# Designing a minibinder for MsrB

The target was peptide methionine sulfoxide reductase MsrB.

Target sequence: MSNDLKNMSESYWKEKLTPEQYQVCRLKGTERPFTGELYYNHKEGTYQCVACGEPLFYSDNKYDSGCGWPSFDDPVNKSNVEFHEDNSHGMHRVEVTCKNCGSHLGHVFDDGPRDTTGQRYCINSVSLKFQPKDQK

Starting binder: DNQSLEDDLFLYLGPAAYRILRRPIDTDKDYDRAYSEIENAFYEFLRRNDADPEDFEEDFEEYMKEFKKEVERRRKKR

The predicted pose of the binder on its target:
């Protein structure tokens, strides 16, 4: 399952994803802050990988960090993401990718809310799609 | 590659803005202090990347415009 998607060519992803999604998810771009459709989303539900549909974050873990990107204090499961050291541009950061398809999501920081996990997953809205909980 | 650095600028400013927003910003003096703190992060980004301020001033100003909106939003919630 994850091996199959990680073996797909970049032309597969270019065809499946919009240009903006491809730039972020595959080329590791970062969306401009405060522009993402999900930044201000407060509905209950699940944030899935836009590329492959893997559940990544619950709305219960989303909070208003004010930094310009959707922020979460924990994923649905840490085994659904991968973590990579990133020391580019004089910064020590930890990249977060979708484990199922390898798509770039954003970064995680240790400066999050002390009363929960202490972590801040700073995730590109473009890398996510939202599944509302309220299904009728 | 100024495009790549522009993305990194905002990832530099975000942690500073988040740290500042943990406390109330109720007065213009509080806001001025917050502005200066984020501006220091901007100058640190420029220094670490040997970057020309002219290439990034508009991005910084746009970020601060949005940050001010976030400060105003939090004031209204309280």
């Amino acid at each position: 399952m994850s091996n199959d998607l990680k073996n797909m060519s970049e032309s597969y992803w270019k065809e499946k994803l919009t240009p903006e999604q491809y730039q972020v998810c595959r080329l590791k771009g970062t969306e401009r802050p405060f522009t993402g459709e999900l930044y201000y989303n407060h509905k209950e539900g699940t944030y899935q990988c836009v590329a492959c549909g893997e559940p990544l974050f619950y709305s219960d873990n989303k909070y208003d960090s004010g930094c310009g990107w959707p922020s979460f204090d924990d994923p649905v499961n840490k085994s659904n993401v991968e973590f990579h050291e990133d020391n580019s541009h004089g910064m020590h950061r930890v990249e977060v990718t979708c484990k199922n398809c390898g798509s770039h999501l954003g970064h995680v920081f240790d400066d999050g809310p002390r009363d929960t996990t202490g972590q801040r997953y700073c995730i590109n809205s473009v890398s996510l799609k939202f599944q509302p909980k309220d299904q009728k | 590659d100024n495009q790549s650095l522009e993305d990194d600028l905002f990832l530099y400013l975000g942690p500073a803005a988040y740290r500042i927003l943990r406390r109330p910003i109720d007065t213009d003096k509080d806001y001025d202090r917050a502005y200066s703190e984020i501006e220091n992060a901007f100058y640190e980004f420029l220094r670490r990347n040997d970057a020309d301020p002219e290439d990034f001033e508009e991005d910084f100003e746009e970020y601060m415009k949005e940050f001010k909106k976030e400060v105003e939003r939090r004031r209204k919630k309280r």

All structures and binding outcomes here come from predicted interfaces, not from measurements.

## The target's Thr30–Phe34 loop

Step 1 changed binder Leu11 to Phe and Glu70 to Arg. Predicted binding was far weaker than for the baseline, the best design so far. Leu11 had rested against target Thr30 and Glu70 against target Gly66. The variant could not be placed reliably, leaving the cause unclear.

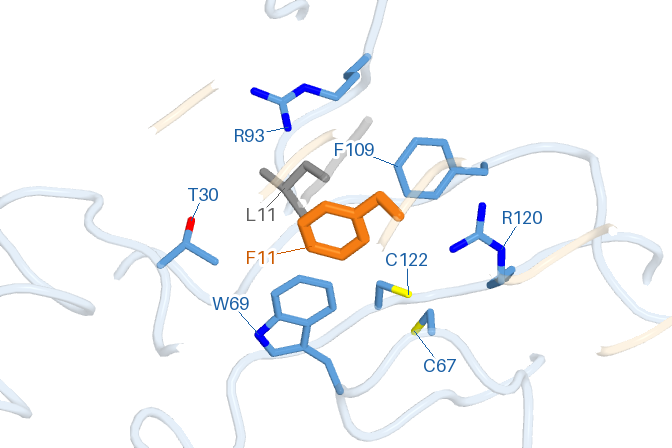
Leu11 to Phe near target Thr30 and Trp69, with the old side chain gray, the new one orange and target residues blue. These views use one predicted model apiece and draw its polar contacts as dashes; the discussion ignores those that don't recur across predictions.

With Gly14 to Ala, Glu62 to Leu and Tyr63 to Lys in step 2, the binder ended up binding far worse in the prediction. No dependable complex emerged. Gly14 had grazed target Cys67, Glu62 had paired with target Arg32, and binder Tyr63 had covered target Pro33 and Phe34, so any mutation could have contributed.

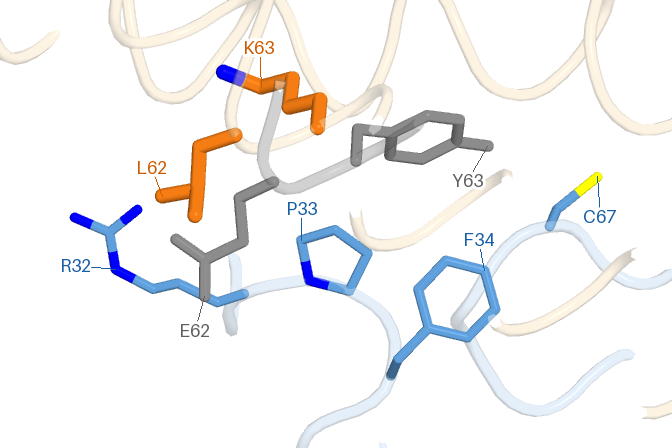
Tyr63 to Lys and Glu62 to Leu, with target Arg32, Pro33 and Phe34.

After Phe10 to Trp in step 3, the binder was predicted to bind tighter, and it became the baseline. In the first helix, Trp10 kept contact with target Pro33 and Trp69 but not Arg32, while binder Phe45 reached target His89 and Met91. The larger ring may have suited this nonpolar patch better.

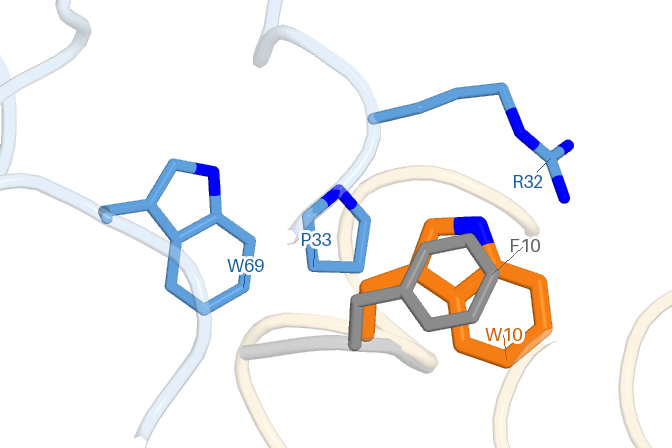
Phe10 to Trp beside target Arg32, Pro33 and Trp69.

## The target's Asp64–Cys67 loop

Step 4 made Leu21 to Gln and Asn49 to Thr, and predicted binding went up. Both were carried forward. Gln21 still lay against target Gly66 and added a backbone hydrogen bond that leucine's side chain could not make. Thr49 touched target His89 less than Asn49 had. The new bond plausibly helped, though neither mutation was tested alone.

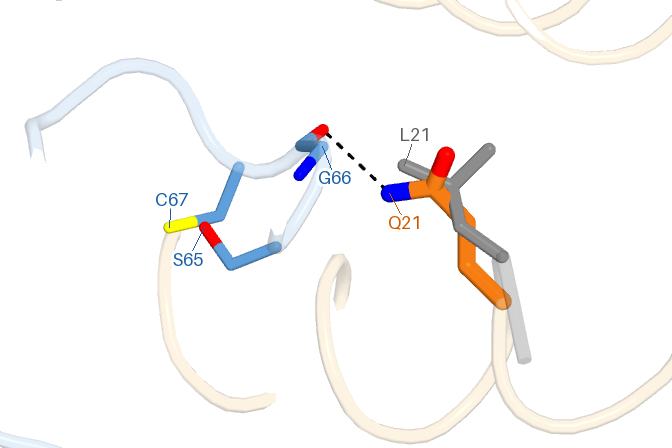
Leu21 to Gln beside target Ser65, Gly66 and Cys67.

After Asp8 to Ser, Glu66 to Asn and Glu70 to Ile in step 5, the modelled binder held on more loosely than the baseline. Ser8 lost a salt bridge to target Arg93 and a hydrogen bond to target His89. Ile70 lost a hydrogen bond to target Tyr39, while Asn66 stayed against target Phe34. The missing polar contacts may together have explained the decline.

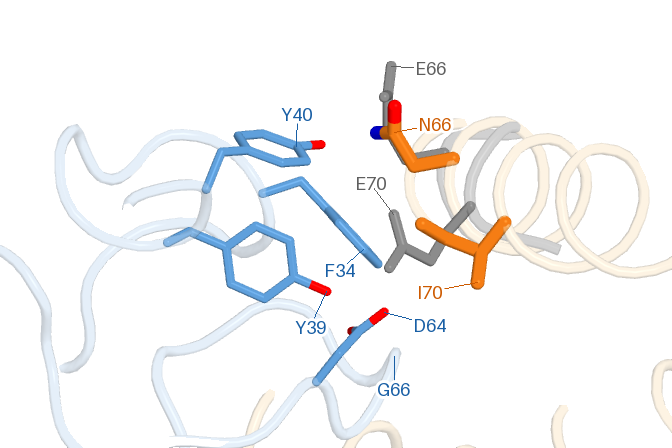
Glu70 to Ile and Glu66 to Asn near target Phe34 and Tyr39.

Step 6 combined Arg19 to Tyr, Glu70 to Arg and Arg74 to Tyr. Against the baseline, the predicted hold was far looser. Arg19 had been peripheral, but Glu70 had bonded to target Tyr39, and Arg74 to target Asp64 and Ser65. Without a credible bound structure, the new contacts were unknown.

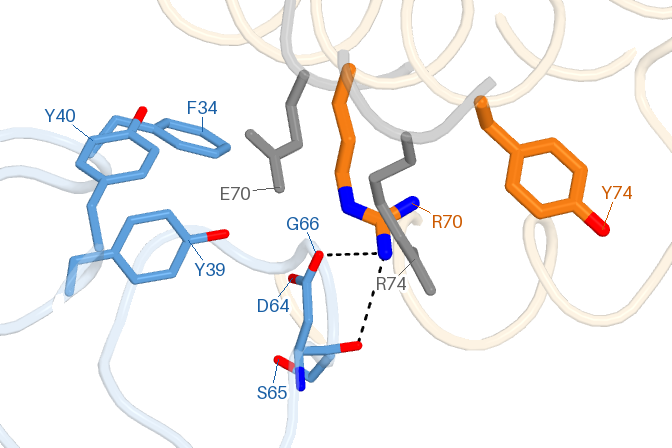
Glu70 to Arg and Arg74 to Tyr near target Tyr39, Asp64 and Ser65.

For step 7, Leu5 to His, Gln21 to Glu and Glu70 to Lys, computed binding strength fell far below the baseline, again with no reliable placement. Glutamate could not ordinarily donate a hydrogen bond as Gln21 could. A positive residue at binder position 70 had also repeatedly accompanied large losses, despite the nearby target Asp64, though always alongside other mutations.

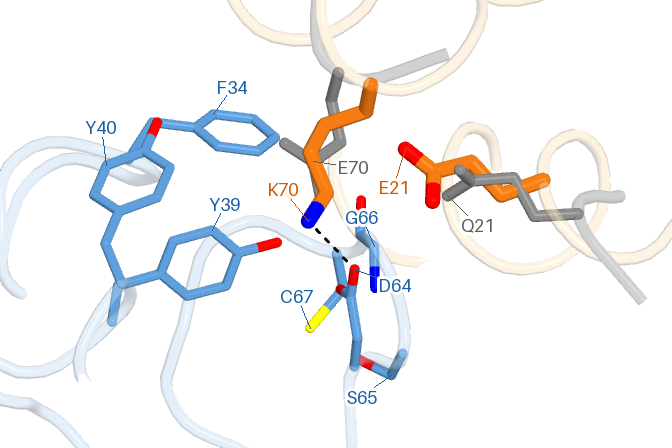
Glu70 to Lys and Gln21 to Glu near target Tyr39, Asp64 and Gly66.

## Around target Arg120 and Asp64

With Pro15 to Asn, Asp59 to Gln and Glu66 to Gly in step 8, the binder was predicted to bind better, making this the baseline. Asn15 kept proline's contact with target Phe109 and added a hydrogen bond to target Arg120. Gln59 gave up a salt bridge to target Arg32. Binder Gly66 largely withdrew from target Phe34, which binder Phe67 now met. The gain could not be assigned to one mutation.

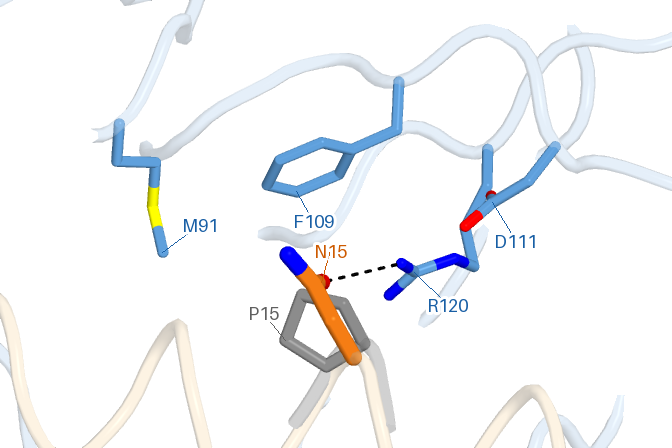
Pro15 to Asn beside target Phe109 and Arg120.

After Tyr18 to Arg, Glu70 to Thr and Arg74 to Leu in step 9, the binder was expected to bind more loosely. Arg18 bonded to the backbone of target Asp111 and Gly112 but brought positive charge close to target Arg120, possibly causing repulsion. Thr70 kept the bond to target Tyr39, while Leu74 lost one to target Ser65.

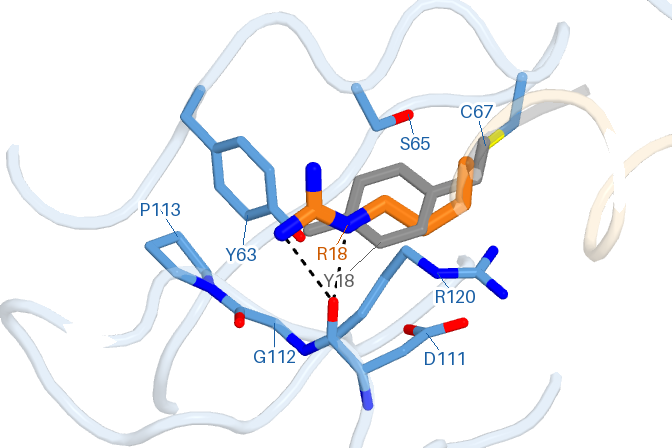
Tyr18 to Arg near target Asp111, Gly112 and Arg120.

When step 10 changed Arg73 to Glu, predicted binding stayed about level, and the baseline was kept. This third-helix residue lost its contact with target Tyr40 and its salt bridge to target Asp64, and binder Lys77 lost its bridge too. These charge pairs apparently contributed little.

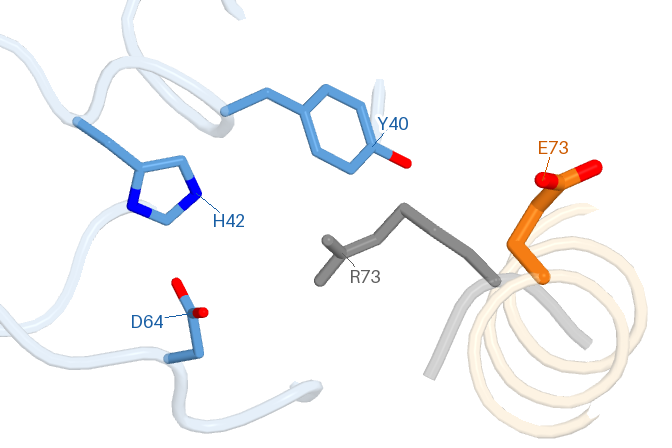
Arg73 to Glu near target Tyr40 and Asp64.

After Gly14 to Tyr in step 11, the modelled binder held on far more loosely than the baseline. Glycine had only brushed target Cys67 and Trp69, whereas tyrosine pressed against both, plus Phe109, Arg120 and Cys122. The added contacts may have reflected crowding, consistent with the loss when Ala14 was among the mutations in step 2.

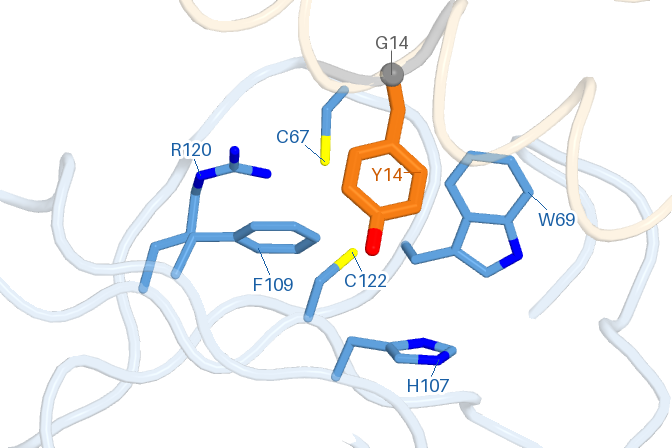
Gly14 to Tyr among target Cys67, Trp69, Phe109, Arg120 and Cys122.

## Contacts with target Arg32

Step 12 combined Glu6 to Arg, Trp10 to Phe and Gly66 to Glu, and the predicted hold was looser than the baseline's. Arg6 lost the salt bridge to target Arg32, and Phe10 lacked tryptophan's contact with target Thr30, although Glu66 regained target Phe34. The result agreed with step 3 without isolating position 10.

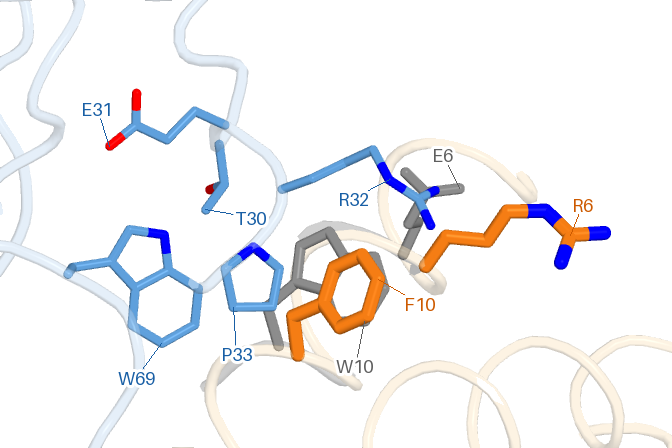
Trp10 to Phe and Glu6 to Arg near target Thr30, Arg32 and Trp69.

For Glu6 to Asp, Glu62 to Gln and Lys77 to Arg in step 13, computed binding strength was lower than the baseline's. Asp6, perhaps too short, lost target Arg32, and neutral Gln62 replaced its salt bridge to that residue with a hydrogen bond. Arg77 left target Asp64. Since that last pairing had seemed dispensable, the Arg32 losses were the likelier cause.

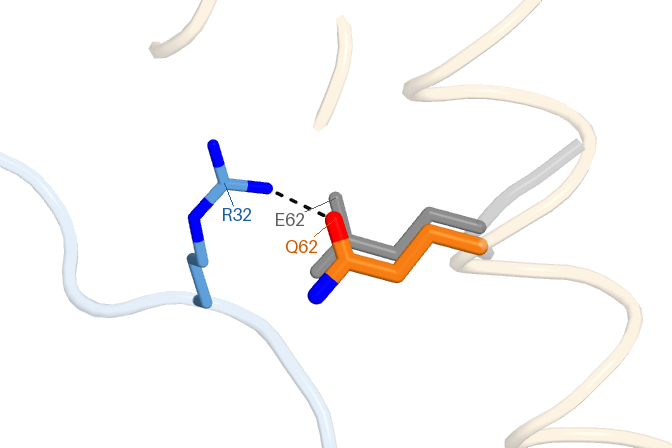
Glu62 to Gln beside target Arg32.

## Around target Asp111 and Phe34

With Tyr12 to Glu and Tyr18 to Ser in step 14, the binder was predicted to bind about as well as before, and the baseline stood. Glu12 traded a hydrogen bond to target His89's backbone for a salt bridge to target Arg93. Ser18 gave up target Ser65 and Asp111 but bonded to target Arg120. Gains and losses may have cancelled.

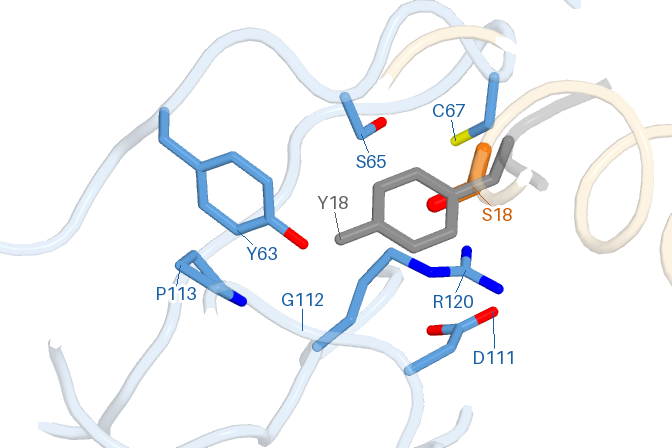
Tyr18 to Ser near target Ser65, Asp111 and Arg120.

After Glu70 to Leu in step 15, the binder was expected to bind much as before, so the mutation was not kept. Leucine stayed against target Phe34 and Gly66 but lost the hydrogen bond to Tyr39. That bond therefore seemed optional, pointing more toward Ser8 in step 5.

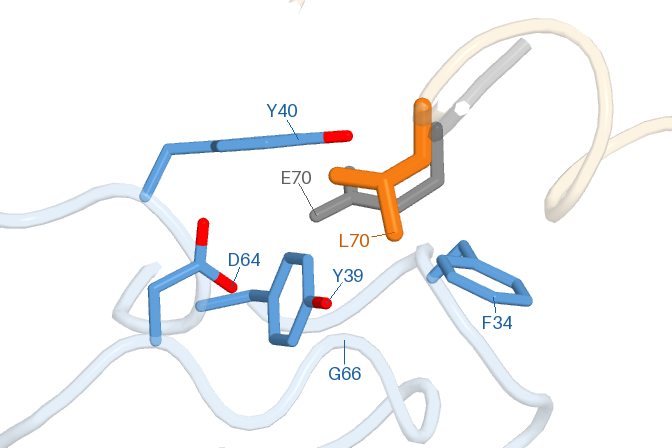
Glu70 to Leu beside target Phe34, Tyr39 and Gly66.

When step 16 changed Arg22 to Lys, predicted binding stayed roughly put, as did the baseline. Both long, positive side chains hydrogen-bonded to the backbone of target Asp111, which probably made them interchangeable.

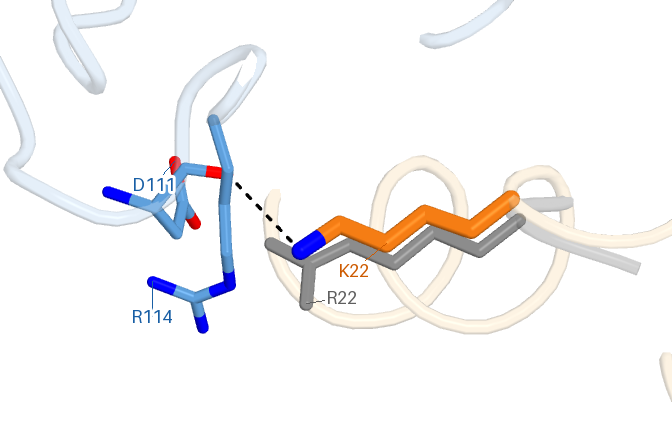
Arg22 to Lys near target Asp111 and Arg114.

After Asn15 to Tyr in step 17, the modelled binder held on more loosely than the baseline. Tyrosine lay against target Asp111, losing both the Phe109 contact and the Arg120 hydrogen bond. A compact polar residue apparently fitted better here.

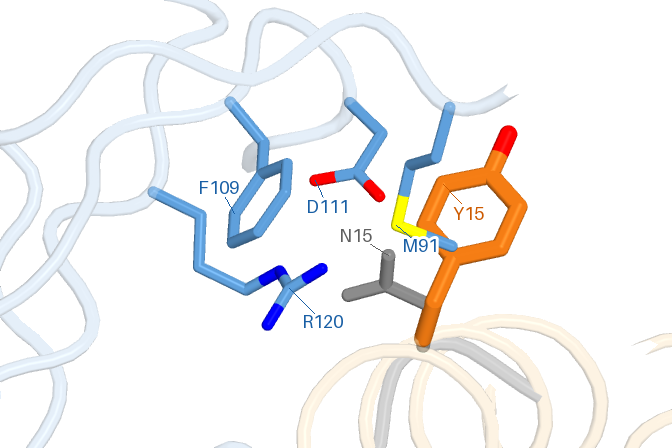
Asn15 to Tyr near target Phe109, Asp111 and Arg120.

Step 18 combined Gln21 to Ala, Tyr63 to Ile and Phe67 to Met, and the predicted hold was far looser than the baseline's. Ala21 lost the bond to target Gly66. Ile63 lost target Trp69 and the bond to the Cys67 backbone, and Met67 scarcely reached target Phe34. These losses may have compounded one another.

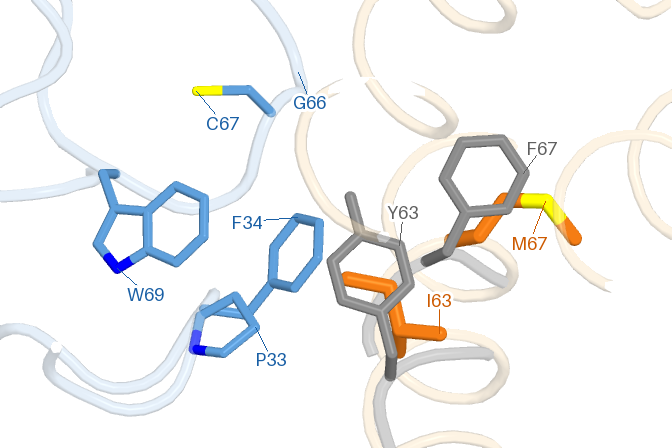
Tyr63 to Ile and Phe67 to Met near target Pro33, Phe34 and Trp69.

## What the interface favored

The best design came from step 8 and was predicted to bind far better than the start. It carried Trp10, Asn15, Gln21, Thr49, Gln59 and Gly66.

Final binder: DNQSLEDDLWLYLGNAAYRIQRRPIDTDKDYDRAYSEIENAFYEFLRRTDADPEDFEEQFEEYMKGFKKEVERRRKKR

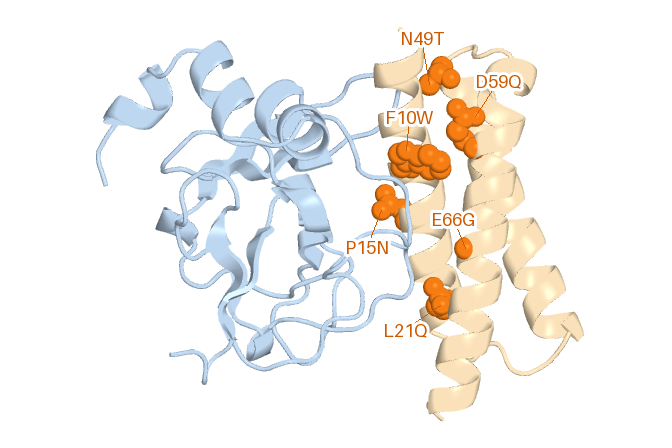
The final complex, with the target pale blue, the binder pale orange and side chains that differ from the start as orange spheres.

The predictions most directly favored binder Trp10 against target Pro33 and Trp69, glycine at position 14, and Asn15 beside target Phe109 and Arg120. Combined mutations also suggested keeping Gln21 bonded to target Gly66, aromatic residues at 63 and 67 over target Phe34, glutamates at 6 and 62 for target Arg32, and Asp8 for target His89 and Arg93.

Lys22, Leu70 and Glu73 were each tolerated. The predictions disfavored tyrosine at binder positions 14 and 15 and, less certainly, positive charge at 18 or 70.